Student: Which surface does the binder cover? The target is a bacterial PadR family transcriptional regulator: MHGEGGRHGWRGGRGLQRGQIARLIEPCLLILLRDRTAHGYDLIGALGRFGLDPELLDSGLVYRALREMEMAGWVTSDWQVGGAGPPRRVYSLAPAGEAALRAWREELSRTHDFLHRLLDDGIEK

The starting nanobody, numbered sequentially, is: QVQLVESGGGLVQAGDSLRLSCAASGRTSGILTLGWFRQAPGKERERVASIETKEDVKDYADSVKGRFTISRDNAKRTLYLQMNTLKPEDTAVYYCAAKVSGSGFYWGQGTQVTVSS

Folding the sequences together gives this model.
């Protein structure tokens, strides 16, 4: 069963918001990793920059996205040792991840343009 | 719903070449990456090669670099894996996979590749 709430009707879209947040985690992570390499923990903290609902954003969802992106070849990871604490996994953007981010930006731009027209045309009429 | 069907597996000798094909059908417009994975008995499935679909940026596992080549034909909606200089350790079920934006992977049913020494 879904992790979405059972109240679909008039409160509707909670499952959709959750699904939309899960989908948007990928471009958010790609943007963050384009700027610098990072530990998973730091990436989770940095996602607040995008205004995502923290109650729908948990570490499991983020680490699953990172694993799938690594499987896709978009990111790489390595262990960082020699610091003051335990070894930590460091994530880096790979060339295929840069290309995937550009593809995501095109998809998001098309969606933004469609919604913009819908609001403008509907409001004018 | 992306459907993926692999073909071209078989039994070959060490040193031989083999070419795998994967036909993609259904809603393919959201696919950001196509890839080949393999799973040997008792082992976890591992990525072999992948290709990002907009700019054709390719990536290979270290164990196959220089021997395997991923490619695709957009007109035929087909992904290929050319496997040269095959070794017994390349023996596995090979899976075609598609990564869709914001989602997980779609998988084919797999094709067996067996390399005898």

Tutor: A mostly helical patch, with Met71, Trp74, Trp104 and several alanines among charged side chains. All structures and binding effects here are computed, not measured. Mutated residues belong to the binder, and the partners they touch to the target.

Student: Glu52 touches Ala99, Glu55 pairs with Arg102, and Phe105 covers Glu68, Met71 and Ala72. What do aspartate, lysine and asparagine, respectively, do to binding?

Tutor: They are predicted to weaken it greatly, leaving no reliable pose. Lysine may repel Arg102, and asparagine offers methionine little nonpolar surface.

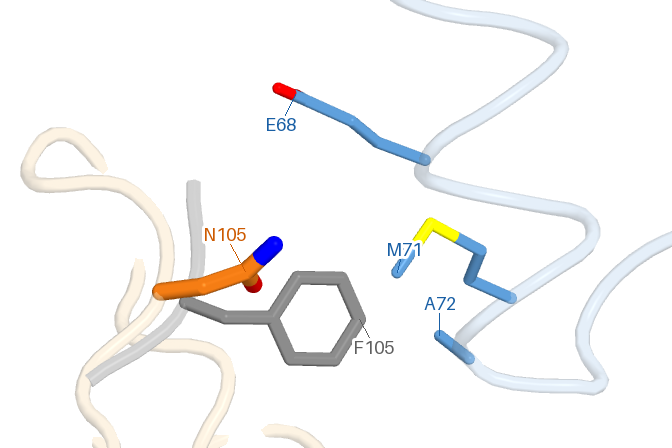
Asparagine in place of Phe105, overlaid on the earlier pose near Glu68, Met71 and Ala72 (old side chain gray, new orange, target blue). In every panel, a dashed line is a polar contact in that particular model; the text counts only contacts that most of the models share.

Student: Val57 touches Pro95 and Ala96; Ser101 touches Trp104 and hydrogen-bonds to Glu107. Is phenylalanine at 57 and glutamate at 101, with leucine in place of Phe105, an improvement or a regression?

Tutor: A large predicted regression, again without a dependable pose. The new glutamate may repel Glu107.

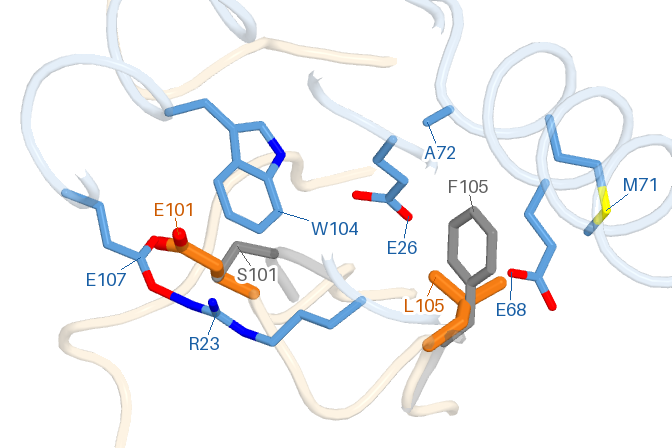
Leucine 105 and glutamate 101, overlaid on the earlier pose near Met71, Trp104 and Glu107.

Student: Leu32 lies against Trp74 and Trp104, while Val100 has no steady partner. Does valine at 32, with leucine in place of both Val100 and Ser101, reduce the hold?

Tutor: No, the modelled hold becomes firmer, making this the running best. Leu101 nestles against Ala103, Trp104 and Glu107, and its backbone bonds to Arg23. Val32 trades Trp104 for Ala100, and Leu100 only grazes the target. Burying more nonpolar surface at 101 plausibly helps.

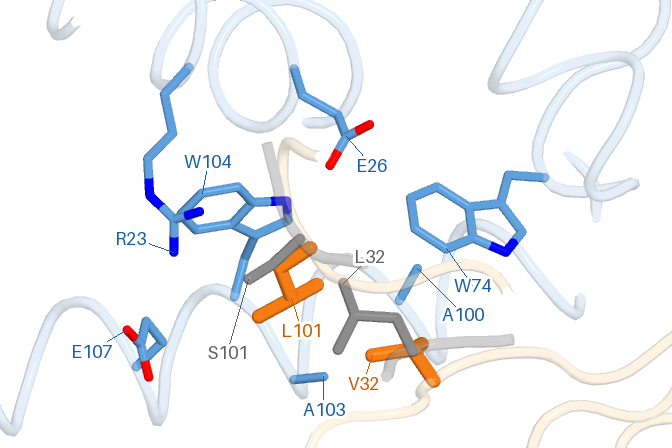
Leucine 101 and valine 32 near Arg23, Trp74 and Trp104.

Student: Do phenylalanine in place of Val57, glycine in place of the peripheral Leu100, and proline in place of Phe105, over Met71, disrupt association?

Tutor: No, predicted association is about the same, and the running best stays. Phe57 keeps Pro95 and Ala96, while Pro105 retains only Glu68. An aromatic ring at 105 seems dispensable.

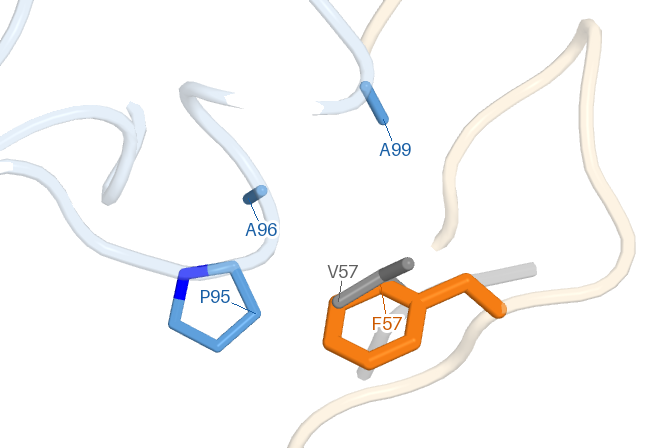
Phenylalanine 57 beside Pro95, Ala96 and Ala99.

Student: Lys54, Glu55 and Lys99 form salt bridges with Glu106, Arg102 and Glu26. Would histidine, tyrosine and serine, respectively, be preferred?

Tutor: No, the running best is predicted to bind far better. All three bridges vanish, and the replacements make faint contact at most. Complementary charge probably matters, though no single bridge is isolated.

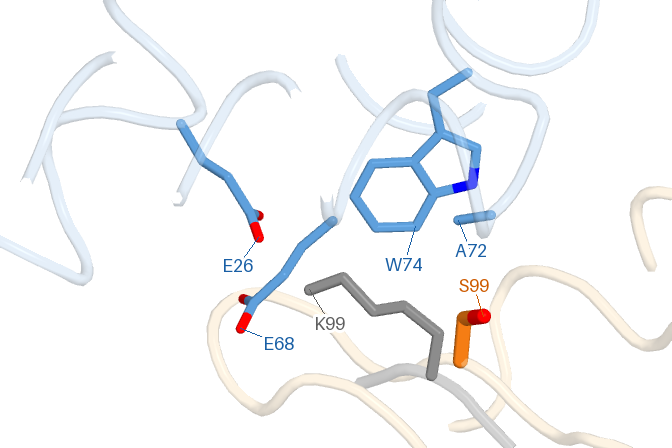
Serine 99 near Glu26, Ala72 and Trp74.

Student: Gly102's backbone bonds to Glu26, Lys99's partner, and Ser103 brushes Glu68. Should I worry about histidine at 99, glutamine at 102 and tyrosine at 103?

Tutor: Yes, binding is predicted to worsen sharply. His99 keeps only Trp74, Gln102 bonds to Glu107 instead, and Tyr103 skims Arg23. Losing both links to Glu26 is a likely cause.

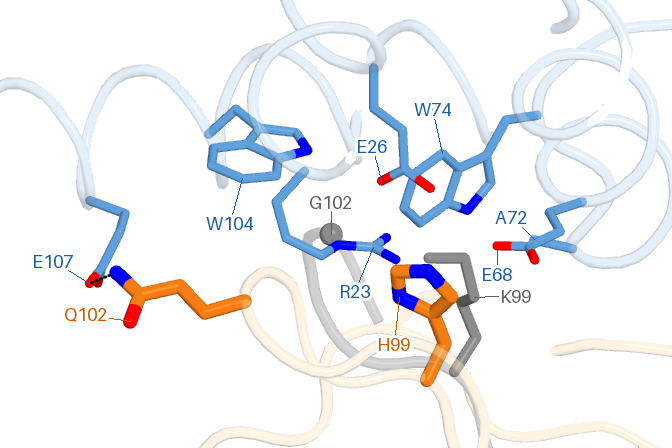
Histidine 99 and glutamine 102 near Glu26, Trp74 and Glu107.

Student: Lys54 pairs with Glu106, Leu101 rests on Trp104, and Gly102 holds Glu26. What do isoleucine, tyrosine and glutamine, respectively, do?

Tutor: They greatly weaken predicted binding. Tyr101 keeps the packing and bonds to Ala103's backbone, but the Glu106 bridge and the backbone bonds to Arg23 and Glu26 disappear. CDR3 gains links to Glu68, suggesting a shifted loop.

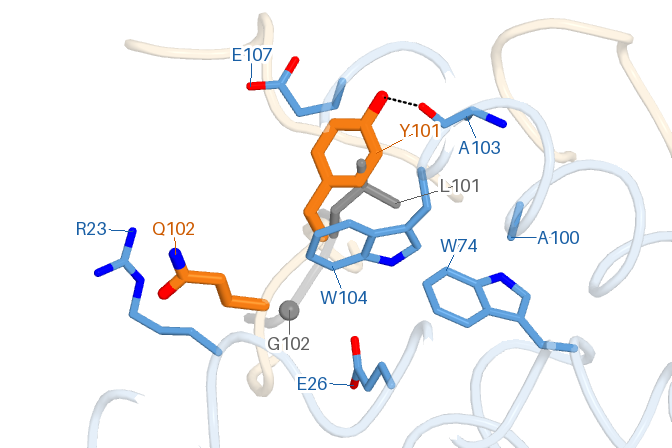
Tyrosine 101 and glutamine 102 near Arg23, Glu26 and Trp104.

Student: Thr33 hydrogen-bonds to Trp74, and Gly104 brushes Glu68. Is aspartate at 33 and asparagine at 104, with isoleucine in place of Phe105, an improvement or a regression?

Tutor: A large predicted regression. Asp33 keeps the bond, while Ile105 touches Met71 and bonds to Glu68 through its backbone. The contacts explain little; burying aspartate's charge may be costly.

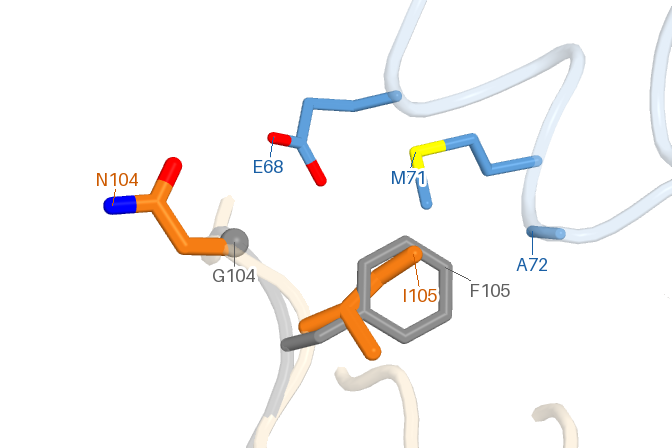
Isoleucine 105 and asparagine 104 near Glu68, Met71 and Ala72.

Student: Does proline in place of Thr33, Trp74's partner, with histidine at the peripheral 100 and leucine in place of Phe105, reduce the hold?

Tutor: Yes, the modelled hold drops steeply. Leu105 still covers Glu68 and Met71, but Pro33 and His100 lack steady partners, and the binder's Val32 leaves Trp74. Proline cannot donate a hydrogen bond and may distort CDR1.

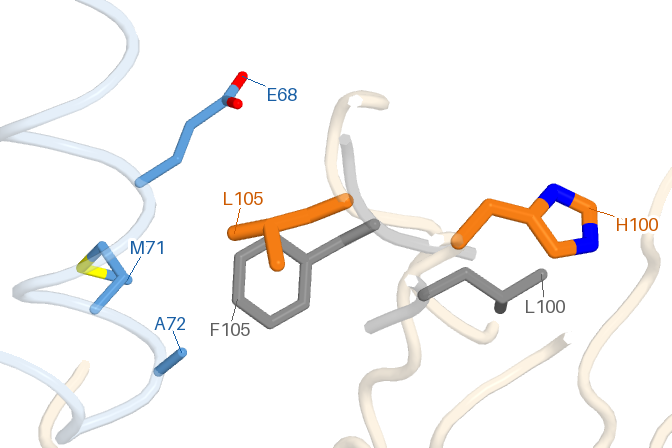
Leucine 105 and histidine 100, with Glu68, Met71 and Ala72.

Student: Ser50 grazes Ala72. Does leucine there, with valine in place of Leu101, on Trp104, and methionine in place of Phe105, on Met71, disrupt association?

Tutor: No, predicted association holds steady, so nothing is kept. Leu50 settles on Ala72, Val101 keeps Trp104 and Met105 keeps Met71. The Arg23 bond and Glu106 bridge go, perhaps offset by new packing.

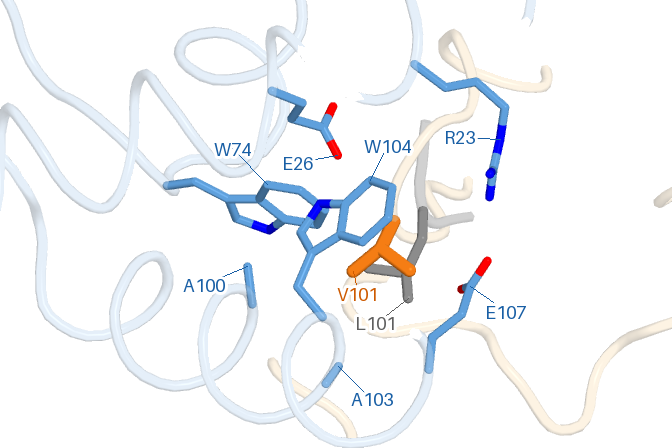
Valine 101 near Ala100, Ala103 and Trp104.

Student: Would isoleucine in place of both Val57, beside Pro95, and Gly102, bonded to Glu26, be preferred, together with tryptophan in place of Phe105?

Tutor: No, the running best is predicted to bind better. Ile57 keeps its partners, and Trp105 bonds to Glu68 while covering Met71. Ile102 meets Trp104 but loses Glu26, as glutamine did, suggesting that this bond depends on glycine's small size or flexibility.

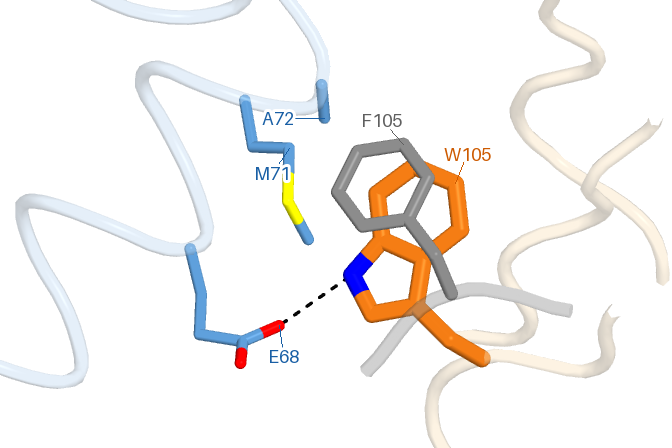
Tryptophan 105 beside Glu68, Met71 and Ala72.

Student: Should I worry about proline in place of Gly104, which brushes Glu68, with leucine in place of Phe105, over Met71?

Tutor: No, predicted binding improves, and this becomes the running best. Leu105 rests on Glu68 and Met71 and adds a backbone bond to Glu68. Pro104 only skims Arg64 and Glu68, but may stiffen the loop favorably. Leu105 also appeared in much poorer variants, so its neighbors and companion mutations seem to matter.

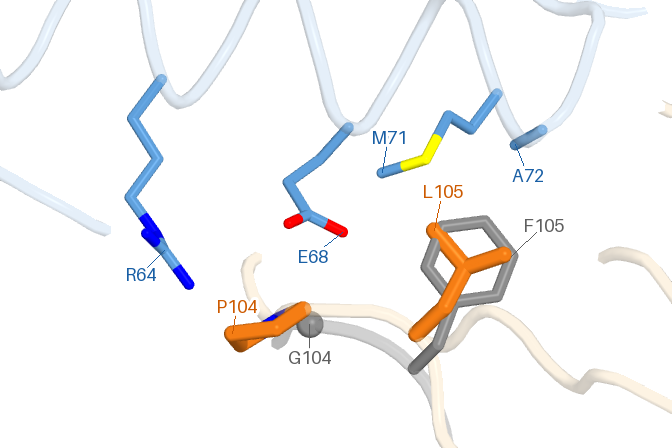
Leucine 105 and proline 104 near Arg64, Glu68 and Met71.

Student: Glu52 touches Ala99, Val57 touches Pro95 and Ala96, and Ser103 now grazes Glu26. What do methionine, isoleucine and glutamate, respectively, do?

Tutor: They strengthen predicted binding, giving a new running best. Met52 spans Ala96 and Ala99, Ile57 keeps only Ala96, and Glu103 stays marginal. Methionine probably suits these alanines better than a charge does. The gain comes despite the binder's Lys54 losing Glu106.

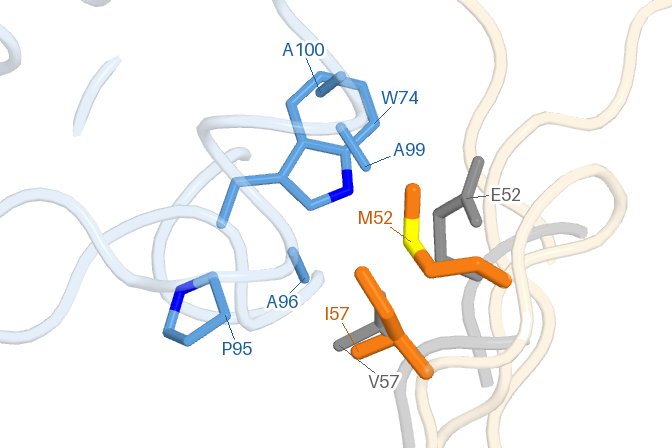
Methionine 52 and isoleucine 57 near Pro95, Ala96 and Ala99.

Student: Is proline in place of Ser50, which grazes Ala72, with isoleucine in place of Leu101, on Trp104, an improvement or a regression?

Tutor: A predicted regression. Ile101 keeps the packing but loses Arg23, and CDR3 packs less against Glu68. Valine lost Arg23 without a net penalty, so Pro50 may be responsible, perhaps by straining its strand.

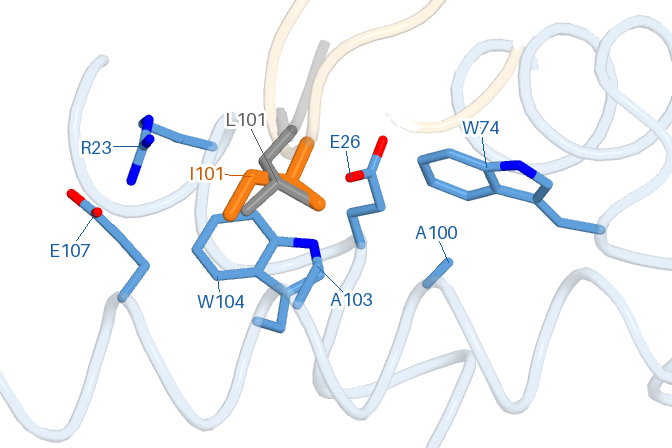
Isoleucine 101 near Arg23, Trp104 and Glu107.

Student: Met52 spans Ala96 and Ala99, Lys99 pairs with Glu26, and Leu101 rests on Trp104. Do isoleucine, asparagine and phenylalanine, respectively, reduce the hold?

Tutor: Yes, the predicted hold falls drastically, with no trustworthy pose. Asparagine cannot form lysine's salt bridge, and phenylalanine may crowd Trp104.

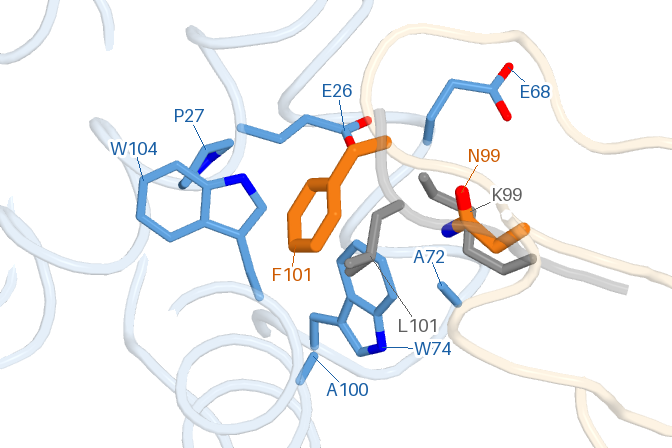
Phenylalanine 101 and asparagine 99, overlaid on the earlier pose near Glu26, Trp74 and Trp104.

Student: Which design is best overall?

Tutor: The one carrying Val32, Met52, Ile57, Leu100, Leu101, Glu103, Pro104 and Leu105. Its modelled interface is confident, and it is predicted to bind far better than the start: QVQLVESGGGLVQAGDSLRLSCAASGRTSGIVTLGWFRQAPGKERERVASIMTKEDIKDYADSVKGRFTISRDNAKRTLYLQMNTLKPEDTAVYYCAAKLLGEPLYWGQGTQVTVSS

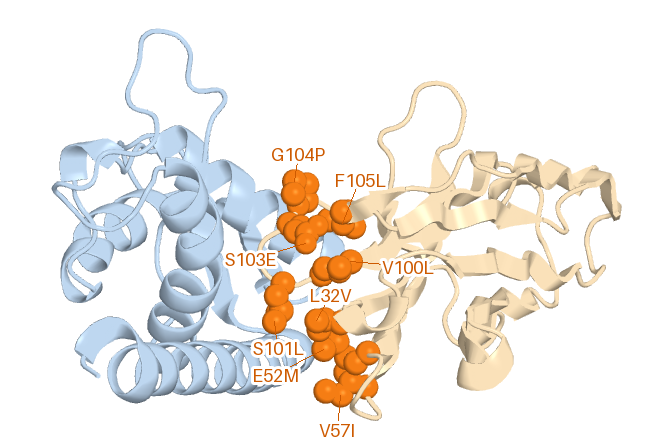
The final complex, target pale blue and binder pale orange, with changed side chains as orange spheres.

Student: What does this target want from a binder?

Tutor: The predictions favor nonpolar side chains on its hydrophobic patches: binder Leu101 on Trp104, Leu105 on Met71 following Pro104, Met52 on Ala96 and Ala99, and Val32 on Trp74. The binder's framework adds Phe37 and Arg47 at Met71.

They also favor keeping the polar anchors: binder Lys99 and Gly102 for Glu26, Glu55 for Arg102, and Thr33 for Trp74. Every variant replacing one of these fared worse in the models, so avoid removing those charges, enlarging the glycine or changing the threonine. Glutamate or an aromatic ring at 101 also appeared only in poorer variants. Binder positions 57 and 100 look more tolerant. Since mutations always came in groups, each preference remains an inference.